The chemical problem at this site on RelE, a bacterial addiction module toxin, was how to cover a surface crowded with arginines. Their long, flexible, charged side chains are costly to take out of water, and here they projected from both helices and strands, beside a small hydrophobic patch. All structures and outcomes described here were computed, and none was measured.

The target sequence: MRIIARSTLREFWQLHADAEQPLKAWFQDVRNLKWTSPADIKAIYANASILPNNRVVFNIKGNNYRIIVHVRYDLGIVFIRFVGTHQEYDNIEATTI

The starting antibody Fv: VH: EVQLQESGPSLVKPSQTLSLTCSVTGDSITNDDVSWIRKFPGNKLEYMGYIDDDDVTDYHPSLKSRISITRDTSKNQYYLQLNSVTTEDTATYYCASTDDMVWGAGTTVTVSS VL: DIVLTQSPATLSVTPGDSVSLSCRASQSVEEVVHWYQQKSHESPRLLIKYSYKLVSGIPSRFSGSGSGTDFTLSINSVETEDFGMYFCQQDLLPPDTFGGGTKLEIK

The predicted pose of the binder on its target:
């Protein structure tokens, strides 16, 4: 999958140093995967949440951090809509961000 | 800060191969995608292609038969080869970091006999 | 290839004027449009990424908007250092393409 954008993750881990290695690992893994449906994501990321409007929520470093993406399966692209702490996520509407 | 600098010949004869080097220096250890872009006389910009951190390349379809982009990670250098050049390849050539979206200073190449 | 059409080709203004530069894509590129400034003998300088995100260090008089096919770069109260060429780029659909540019010049 093409990921838009790595800089969003870098800006976050510059403020949260313990997120750097987990986010780099997630980025590298997803970049080397091809997703044509939500089932492809759940096959590898069993704890990912599949939401309406092609949103997916990933847990990073256990429950410390979350990523919300918008997936364009037809384009093979993952848009990063949010990266933050669990507490910041609780204040977000994942289906519209 | 990340800095990119292009180098190579300023004059190339028609039918020869244009070879350019992009040297990346500075604080960024981003093994990010590096793109090559050229600017023609008259200010038209053309994306040429990129190479990623897994050495996967993607080239502009009009250039695919004669372009090659490679890299040497030990030297932090990226290379452009353009085969069988014509006067229409006269341009200023830039390398750019894809993620940081930073451009090099550019190098002007004239294709003339 | 996605064609980006920039208009106007030349925009003549007096310092202090507010201006809008247009970039139109031949098909939807969502929000994946970037705006660059290029002055004579310089490399392009990124102003706005992903349609509306102001790059750190760029003056707040620059702003961007749009999604889909129609994109706008706005300069509120043009300053003398703002004169030069402006380019849009789409980076969603390969190959990446650039607009033909808008020249911002003093009236």
């Amino acid at each position: 999958m093409r990921i838009i954008a790595r800089s969003t993750l870098r800006e976050f881990w510059q403020l949260h140093a313990d997120a750097e290695q987990p986010l780099k690992a997630w980025f590298q893994d997803v970049r080397n995967l091809k997703w044509t449906s939500p089932a492809d994501i759940k096959a590898i990321y069993a704890n990912a949440s599949i939401l309406p409007n092609n949103r997916v929520v990933f847990n990073i470093k256990g429950n410390n951090y979350r990523i919300i993406v918008h997936v364009r399966y037809d384009l093979g692209i993952v848009f990063i809509r949010f990266v933050g702490t669990h507490q910041e996520y609780d204040n977000i509407e994942a289906t519209t961000i | 800060e990340v800095q990119l600098q292009e180098s190579g010949p300023s004059l190339v004869k028609p039918s020869q191969t244009l070879s350019l080097t992009c040297s990346v220096t500075g604080d960024s250890i981003t093994n990010d995608d590096v793109s090559w872009i050229r600017k023609f006389p008259g200010n038209k910009l053309e994306y040429m292609g990129y190479i990623d951190d897994d050495d996967v390349t993607d080239y502009h379809p009009s250039l695919k038969s004669r372009i090659s982009i490679t890299r040497d990670t030990s030297k932090n250098q990226y290379y452009l080869q353009l085969n069988s050049v014509t006067t229409e390849d006269t341009a200023t050539y830039y390398c750019a970091s894809t993620d940081d979206m930073v451009w090099g200073a550019g190098t002007t190449v004239t294709v003339s006999s | 290839d996605i064609v980006l059409t920039q208009s106007p080709a030349t925009l003549s203004v007096t310092p202090g004027d507010s201006v809008s530069l247009s970039c139109r894509a031949s098909q939807s590129v969502e929000e994946v449009v970037h705006w660059y400034q290029q002055k004579s003998h310089e490399s392009p300088r990124l102003l706005i990424k992903y349609s509306y995100k102001l790059v750190s260090g760029i003056p707040s008089r620059f702003s961007g908007s749009g999604s889909g096919t129609d994109f706008t770069l706005s300069i509120n109260s043009v300053e003398t250092e703002d004169f030069g060429m402006y380019f849009c780029q789409q980076d969603l659909l390969p190959p990446d393409t650039f607009g033909g540019g808008t020249k911002l010049e003093i009236k």

Residues are numbered sequentially along each chain, and binder residues are marked VH or VL. At the start, VH Asp33 and Asp100 formed salt bridges with target Arg31 and Arg10, while VH Asp99 lay against target Arg6. VL Glu30, Glu31, Asp91 and Lys49 paired with target Arg72, Arg81, Arg2 and Glu11, respectively. VL Val32 and Tyr50 between them covered target Ile4, Ala5 and Phe79. Each trial was compared with the working design, meaning the best so far.

## Trial 1: VH 53 and VL 92

Per the model, VH Asp53Asn with VL Leu92Ile probably did not alter affinity. VH Asn53 lost the aspartate's glancing contact with target Gln28 and Arg31. VL 92 exchanged a backbone hydrogen bond to target Arg2 for packing against Leu75, and the VL Lys49 salt bridge disappeared. The new packing may have offset the losses, but neither replacement was kept.

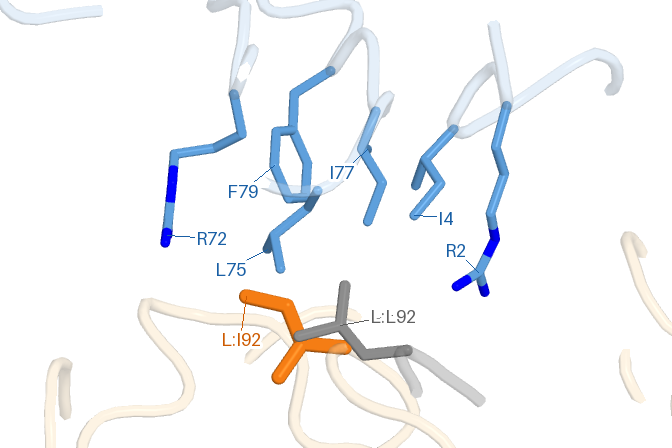
VL Leu92Ile is shown with the old side chain gray, the new one orange, and target residues, including Arg2 and Leu75, blue. The close-ups each come from a single predicted structure, whose polar contacts are dashed; the text follows the consensus of the predictions, so the two can differ.

## Trial 2: VL 92

Once VL Leu92Phe was introduced, the Fv became a weaker binder in the prediction. Leucine had made a backbone hydrogen bond to target Arg2, whereas phenylalanine could not be placed reliably. Since isoleucine had been tolerated, the ring may have been too bulky. Leucine stayed.

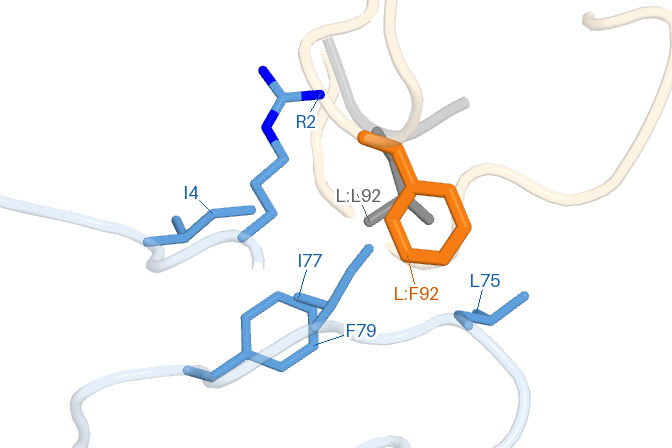
VL Leu92Phe is shown with target Arg2, Leu75 and Phe79.

## Trial 3: VH 54

After VH Asp54Glu, the predicted affinity was about the same. Aspartate had only grazed target Asn32, and the position of the longer glutamate was uncertain. The working design was unchanged.

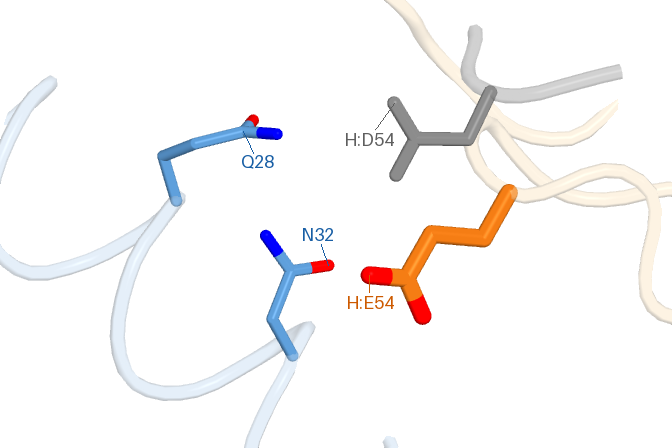
VH Asp54Glu appears beside target Gln28 and Asn32.

## Trial 4: VH 52

According to the model, VH Asp52Trp probably lowered affinity, and it was dropped. Aspartate had sat at the fringe of target Arg31, and tryptophan had no dependable placement. Losing a negative charge near arginine, adding a large ring, or both could have been responsible.

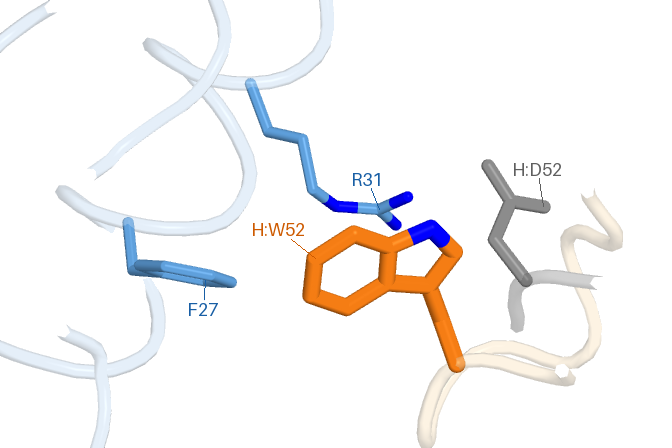
VH Asp52Trp is drawn with target Phe27 and Arg31.

## Trial 5: VH 100

With VH Asp100Glu in place, the Fv was predicted to bind neither more tightly nor more weakly. The salt bridge to target Arg10 gave way to slight contact with Arg6 and Arg10. Keeping the charge near both arginines perhaps compensated. The working design retained aspartate.

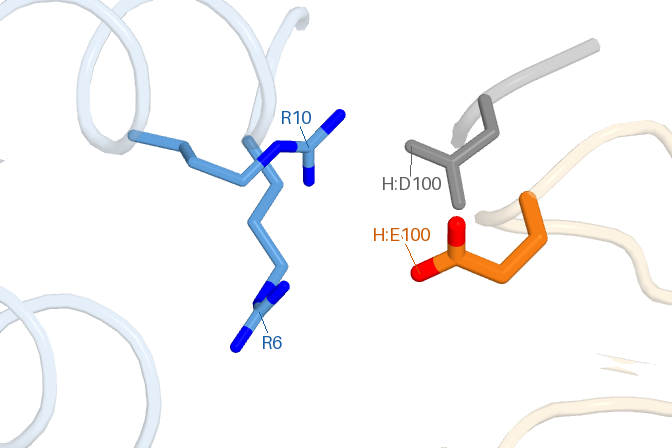
VH Asp100Glu is shown with target Arg6 and Arg10.

## Trial 6: VH 52

After VH Asp52Glu, the computed affinity was essentially unchanged, and the replacement was not adopted. Either acid just brushed target Arg31. Taken with the tryptophan result, this suggested room for an extra methylene, at least while the charge remained.

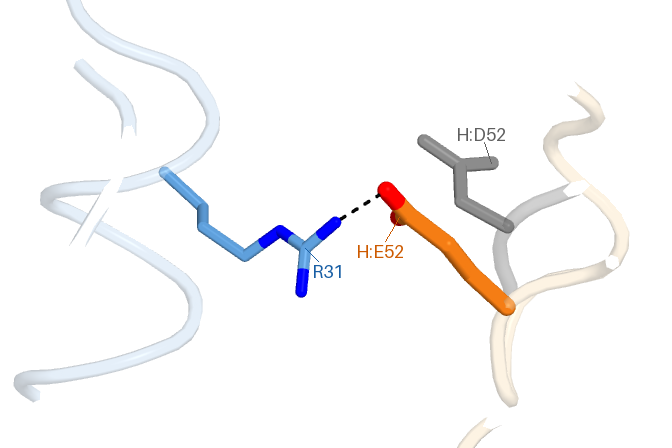
VH Asp52Glu appears beside target Arg31.

## Trial 7: VH 54 and VL 51

Per the model, VH Asp54Glu with VL Ser51Ala probably left affinity where it was. The marginal contact of VH 54 moved from target Asn32 to Gln28, and VL 51 had no persistent contact in either form. Elsewhere, VL Val32 lost its packing against target Ile4. Neither replacement was carried forward.

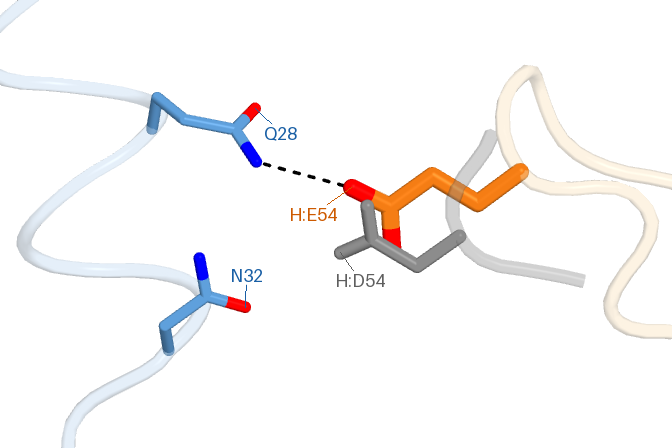
VH Asp54Glu is drawn with target Gln28 and Asn32.

## Trial 8: VH 54, VH 55 and VL 30

Once VH Asp54Glu, VH Asp55Gly and VL Glu30Asp were introduced, the Fv became a tighter binder in the model, and this became the working design. VH Glu54 now hydrogen-bonded to target Gln28, the shorter VL Asp30 kept the salt bridge to target Arg72, and VH Asn31 gained a backbone hydrogen bond to target Arg6.

VH 55 had no lasting target contact before or after, but glycine permits backbone angles that other residues disfavor and may have let the loop settle. VH Asp54Glu alone had been neutral, so its companions probably mattered, though their shares could not be separated.

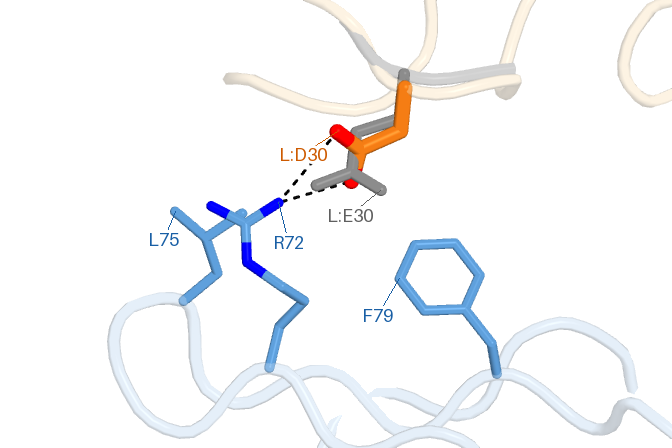
VL Glu30Asp is shown with target Arg72, Leu75 and Phe79.

## Trial 9: VL 32, 49 and 50

After VL Val32Met, Lys49Tyr and Tyr50Leu, the predicted affinity was far lower, and the set was discarded. VL Val32 had rested against target Phe79, the framework residue VL Lys49 had paired with target Glu11, and VL Tyr50 had covered target Ile4 and Ala5. None of the new side chains could be located with confidence. Removing a charge pair while reshaping the hydrophobic contact was plausibly too disruptive, but no single replacement could be blamed.

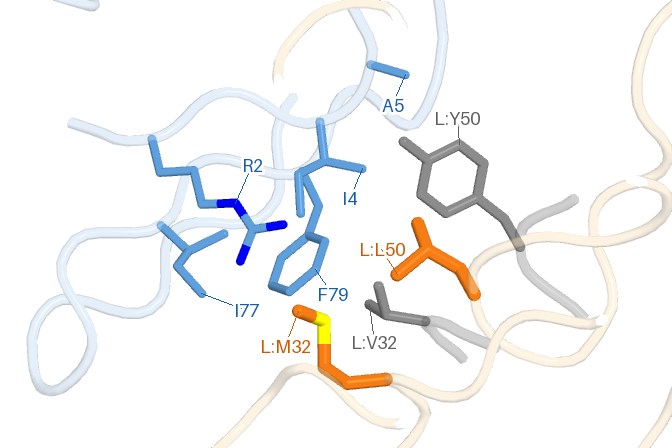
VL Val32Met and Tyr50Leu appear with target Ile4, Ala5 and Phe79.

## Trial 10: VH 29, VH 99 and VL 92

The model indicated that VH Ile29His, VH Asp99Trp and VL Leu92Phe together probably lowered affinity sharply. Beforehand, VH Ile29 had skimmed target Arg10, VH Asp99 had both packed and formed a salt bridge with target Arg6, and VL Leu92 had leaned on target Leu75. The new residues had no reliable positions. VL Leu92Phe had already been unfavorable alone, and losing the acid beside Arg6 may have added to the cost. All were rejected.

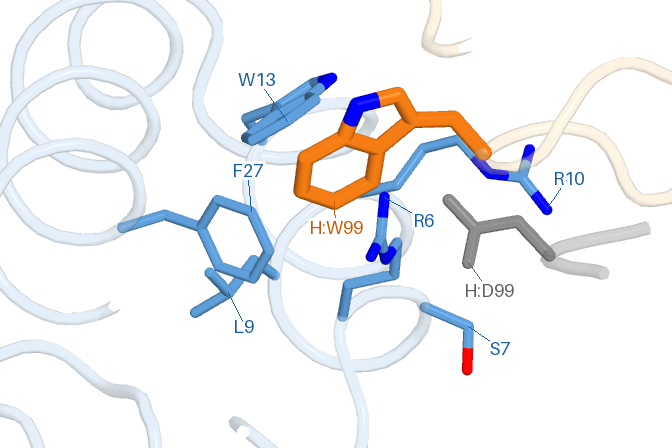
VH Asp99Trp is drawn with target residues including Arg6, Arg10 and Trp13.

## Trial 11: VL 50

With VL Tyr50Leu alone, the Fv became a weaker predicted binder. Leucine still met target Ile4 but no longer covered Ala5, suggesting that the broad aromatic ring spanned this patch better. Tyrosine stayed. The loss was smaller than in trial 9, implying that the other replacements there had added to it.

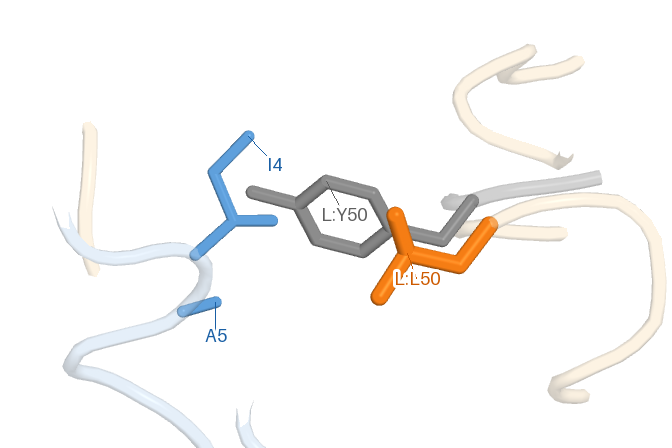
VL Tyr50Leu is shown with target Ile4 and Ala5.

## Trial 12: VH 30

After VH Thr30Asp, the modelled affinity was about the same. Threonine had made fleeting contact with target Arg6, and aspartate found no stable partner. Extra negative charge was apparently not enough by itself, and threonine was retained.

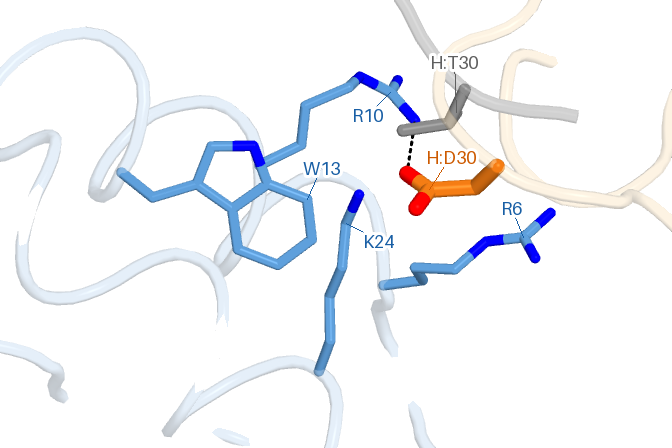
VH Thr30Asp appears with target Arg6, Arg10, Trp13 and Lys24.

## Trial 13: VH 34

Per the model, VH Val34Trp probably boosted affinity, and it entered the working design. Neither side chain engaged the target consistently, but neighboring VH Asp33 gained a salt bridge to target Arg6. The larger residue may have altered packing within the VH domain and so repositioned that acid.

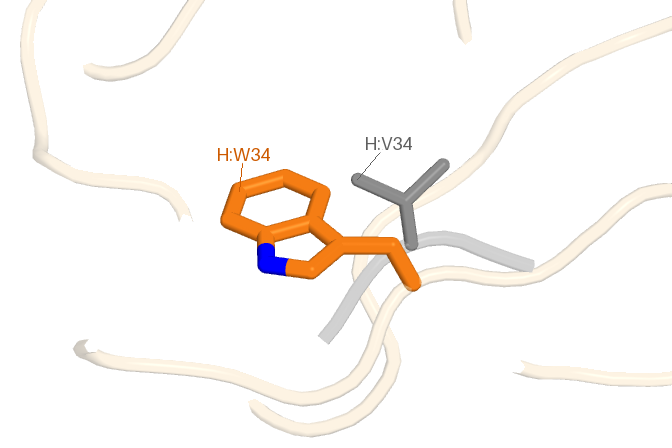
VH Val34Trp is shown with no target residue near enough to draw.

## Trial 14: VL 96

Once VL Asp96Ser was introduced, the Fv was predicted to bind more tightly, and the replacement was kept. Neither aspartate nor serine held a contact with the target, so the contacts did not explain this result.

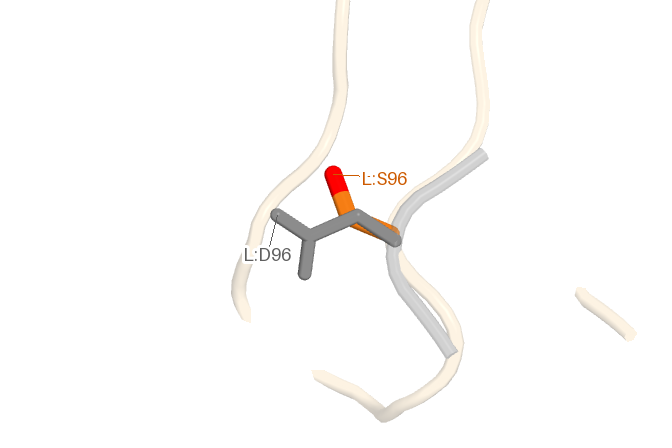
VL Asp96Ser is shown without target residues, as none lay close enough.

## Trial 15: VH 32 and 100

After VH Asp32Asn and Asp100Glu, the computed affinity was higher, and both were carried forward. VH 32 still only brushed target Arg6, and VH Glu100 preserved the salt bridge to target Arg10. That arginine also gained a backbone hydrogen bond with VH Asn31 and a salt bridge with VH Asp99. The bond between VH Glu54 and target Gln28, which had lapsed since trial 8, returned.

VH Asp100Glu had been neutral in trial 5, so the gain may have depended on VH Asn32 or on the intervening replacements. Removing a charge from these acidic loops possibly eased their mutual repulsion.

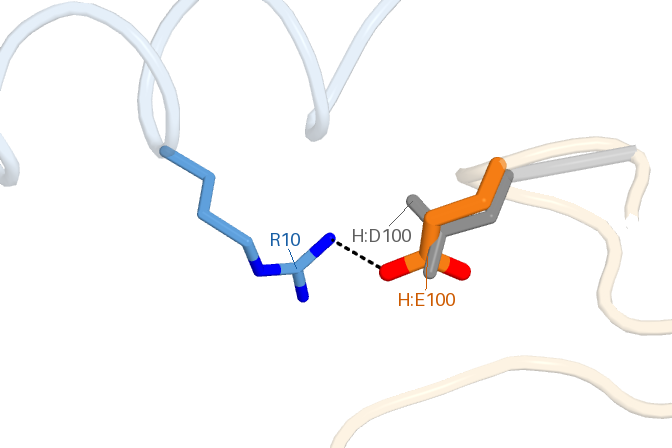
VH Asp100Glu is drawn beside target Arg10.

## The final design

The design from trial 15 was the best overall and was predicted to bind far better than the start. It carried VH Asp32Asn, Val34Trp, Asp54Glu, Asp55Gly and Asp100Glu, with VL Glu30Asp and Asp96Ser.

Its sequence: VH: EVQLQESGPSLVKPSQTLSLTCSVTGDSITNNDWSWIRKFPGNKLEYMGYIDDEGVTDYHPSLKSRISITRDTSKNQYYLQLNSVTTEDTATYYCASTDEMVWGAGTTVTVSS VL: DIVLTQSPATLSVTPGDSVSLSCRASQSVDEVVHWYQQKSHESPRLLIKYSYKLVSGIPSRFSGSGSGTDFTLSINSVETEDFGMYFCQQDLLPPSTFGGGTKLEIK

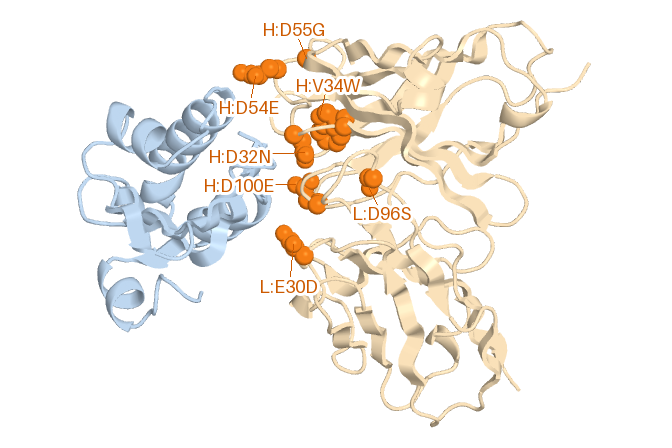
The final complex is shown with the target pale blue, the binder pale orange, and side chains that differ from the start as orange spheres.

## What the target asked of a binder

The predictions favored carboxylates placed to meet particular arginines. On the target's helices, VH Asp33 and Asp53 paired with Arg6 and Arg31, VH Asp99 with Arg6 and Arg10, and VH Glu100 with Arg10, supported by hydrogen bonds from VH Asn31 and Glu54. On its strands, VL Asp30, Glu31 and Asp91 met Arg72, Arg81 and Arg2. VL Lys49 supplied a positive partner for target Glu11.

Over the hydrophobic patch, the predictions favored an aromatic ring at VL 50 for target Ile4 and Ala5, and aliphatic side chains at VL 32, 92 and 93 around target Leu75 and Phe79. They disfavored tryptophan at VH 52, phenylalanine at VL 92, leucine at VL 50, and the combinations that removed VH Asp99 or VL Lys49.

Lengthening an acid alone or adding an unpaired one made little predicted difference. Tryptophan at VH 34 and serine at VL 96 each helped without lasting target contact, so the predictions also favored tuning the residues behind the binding surface.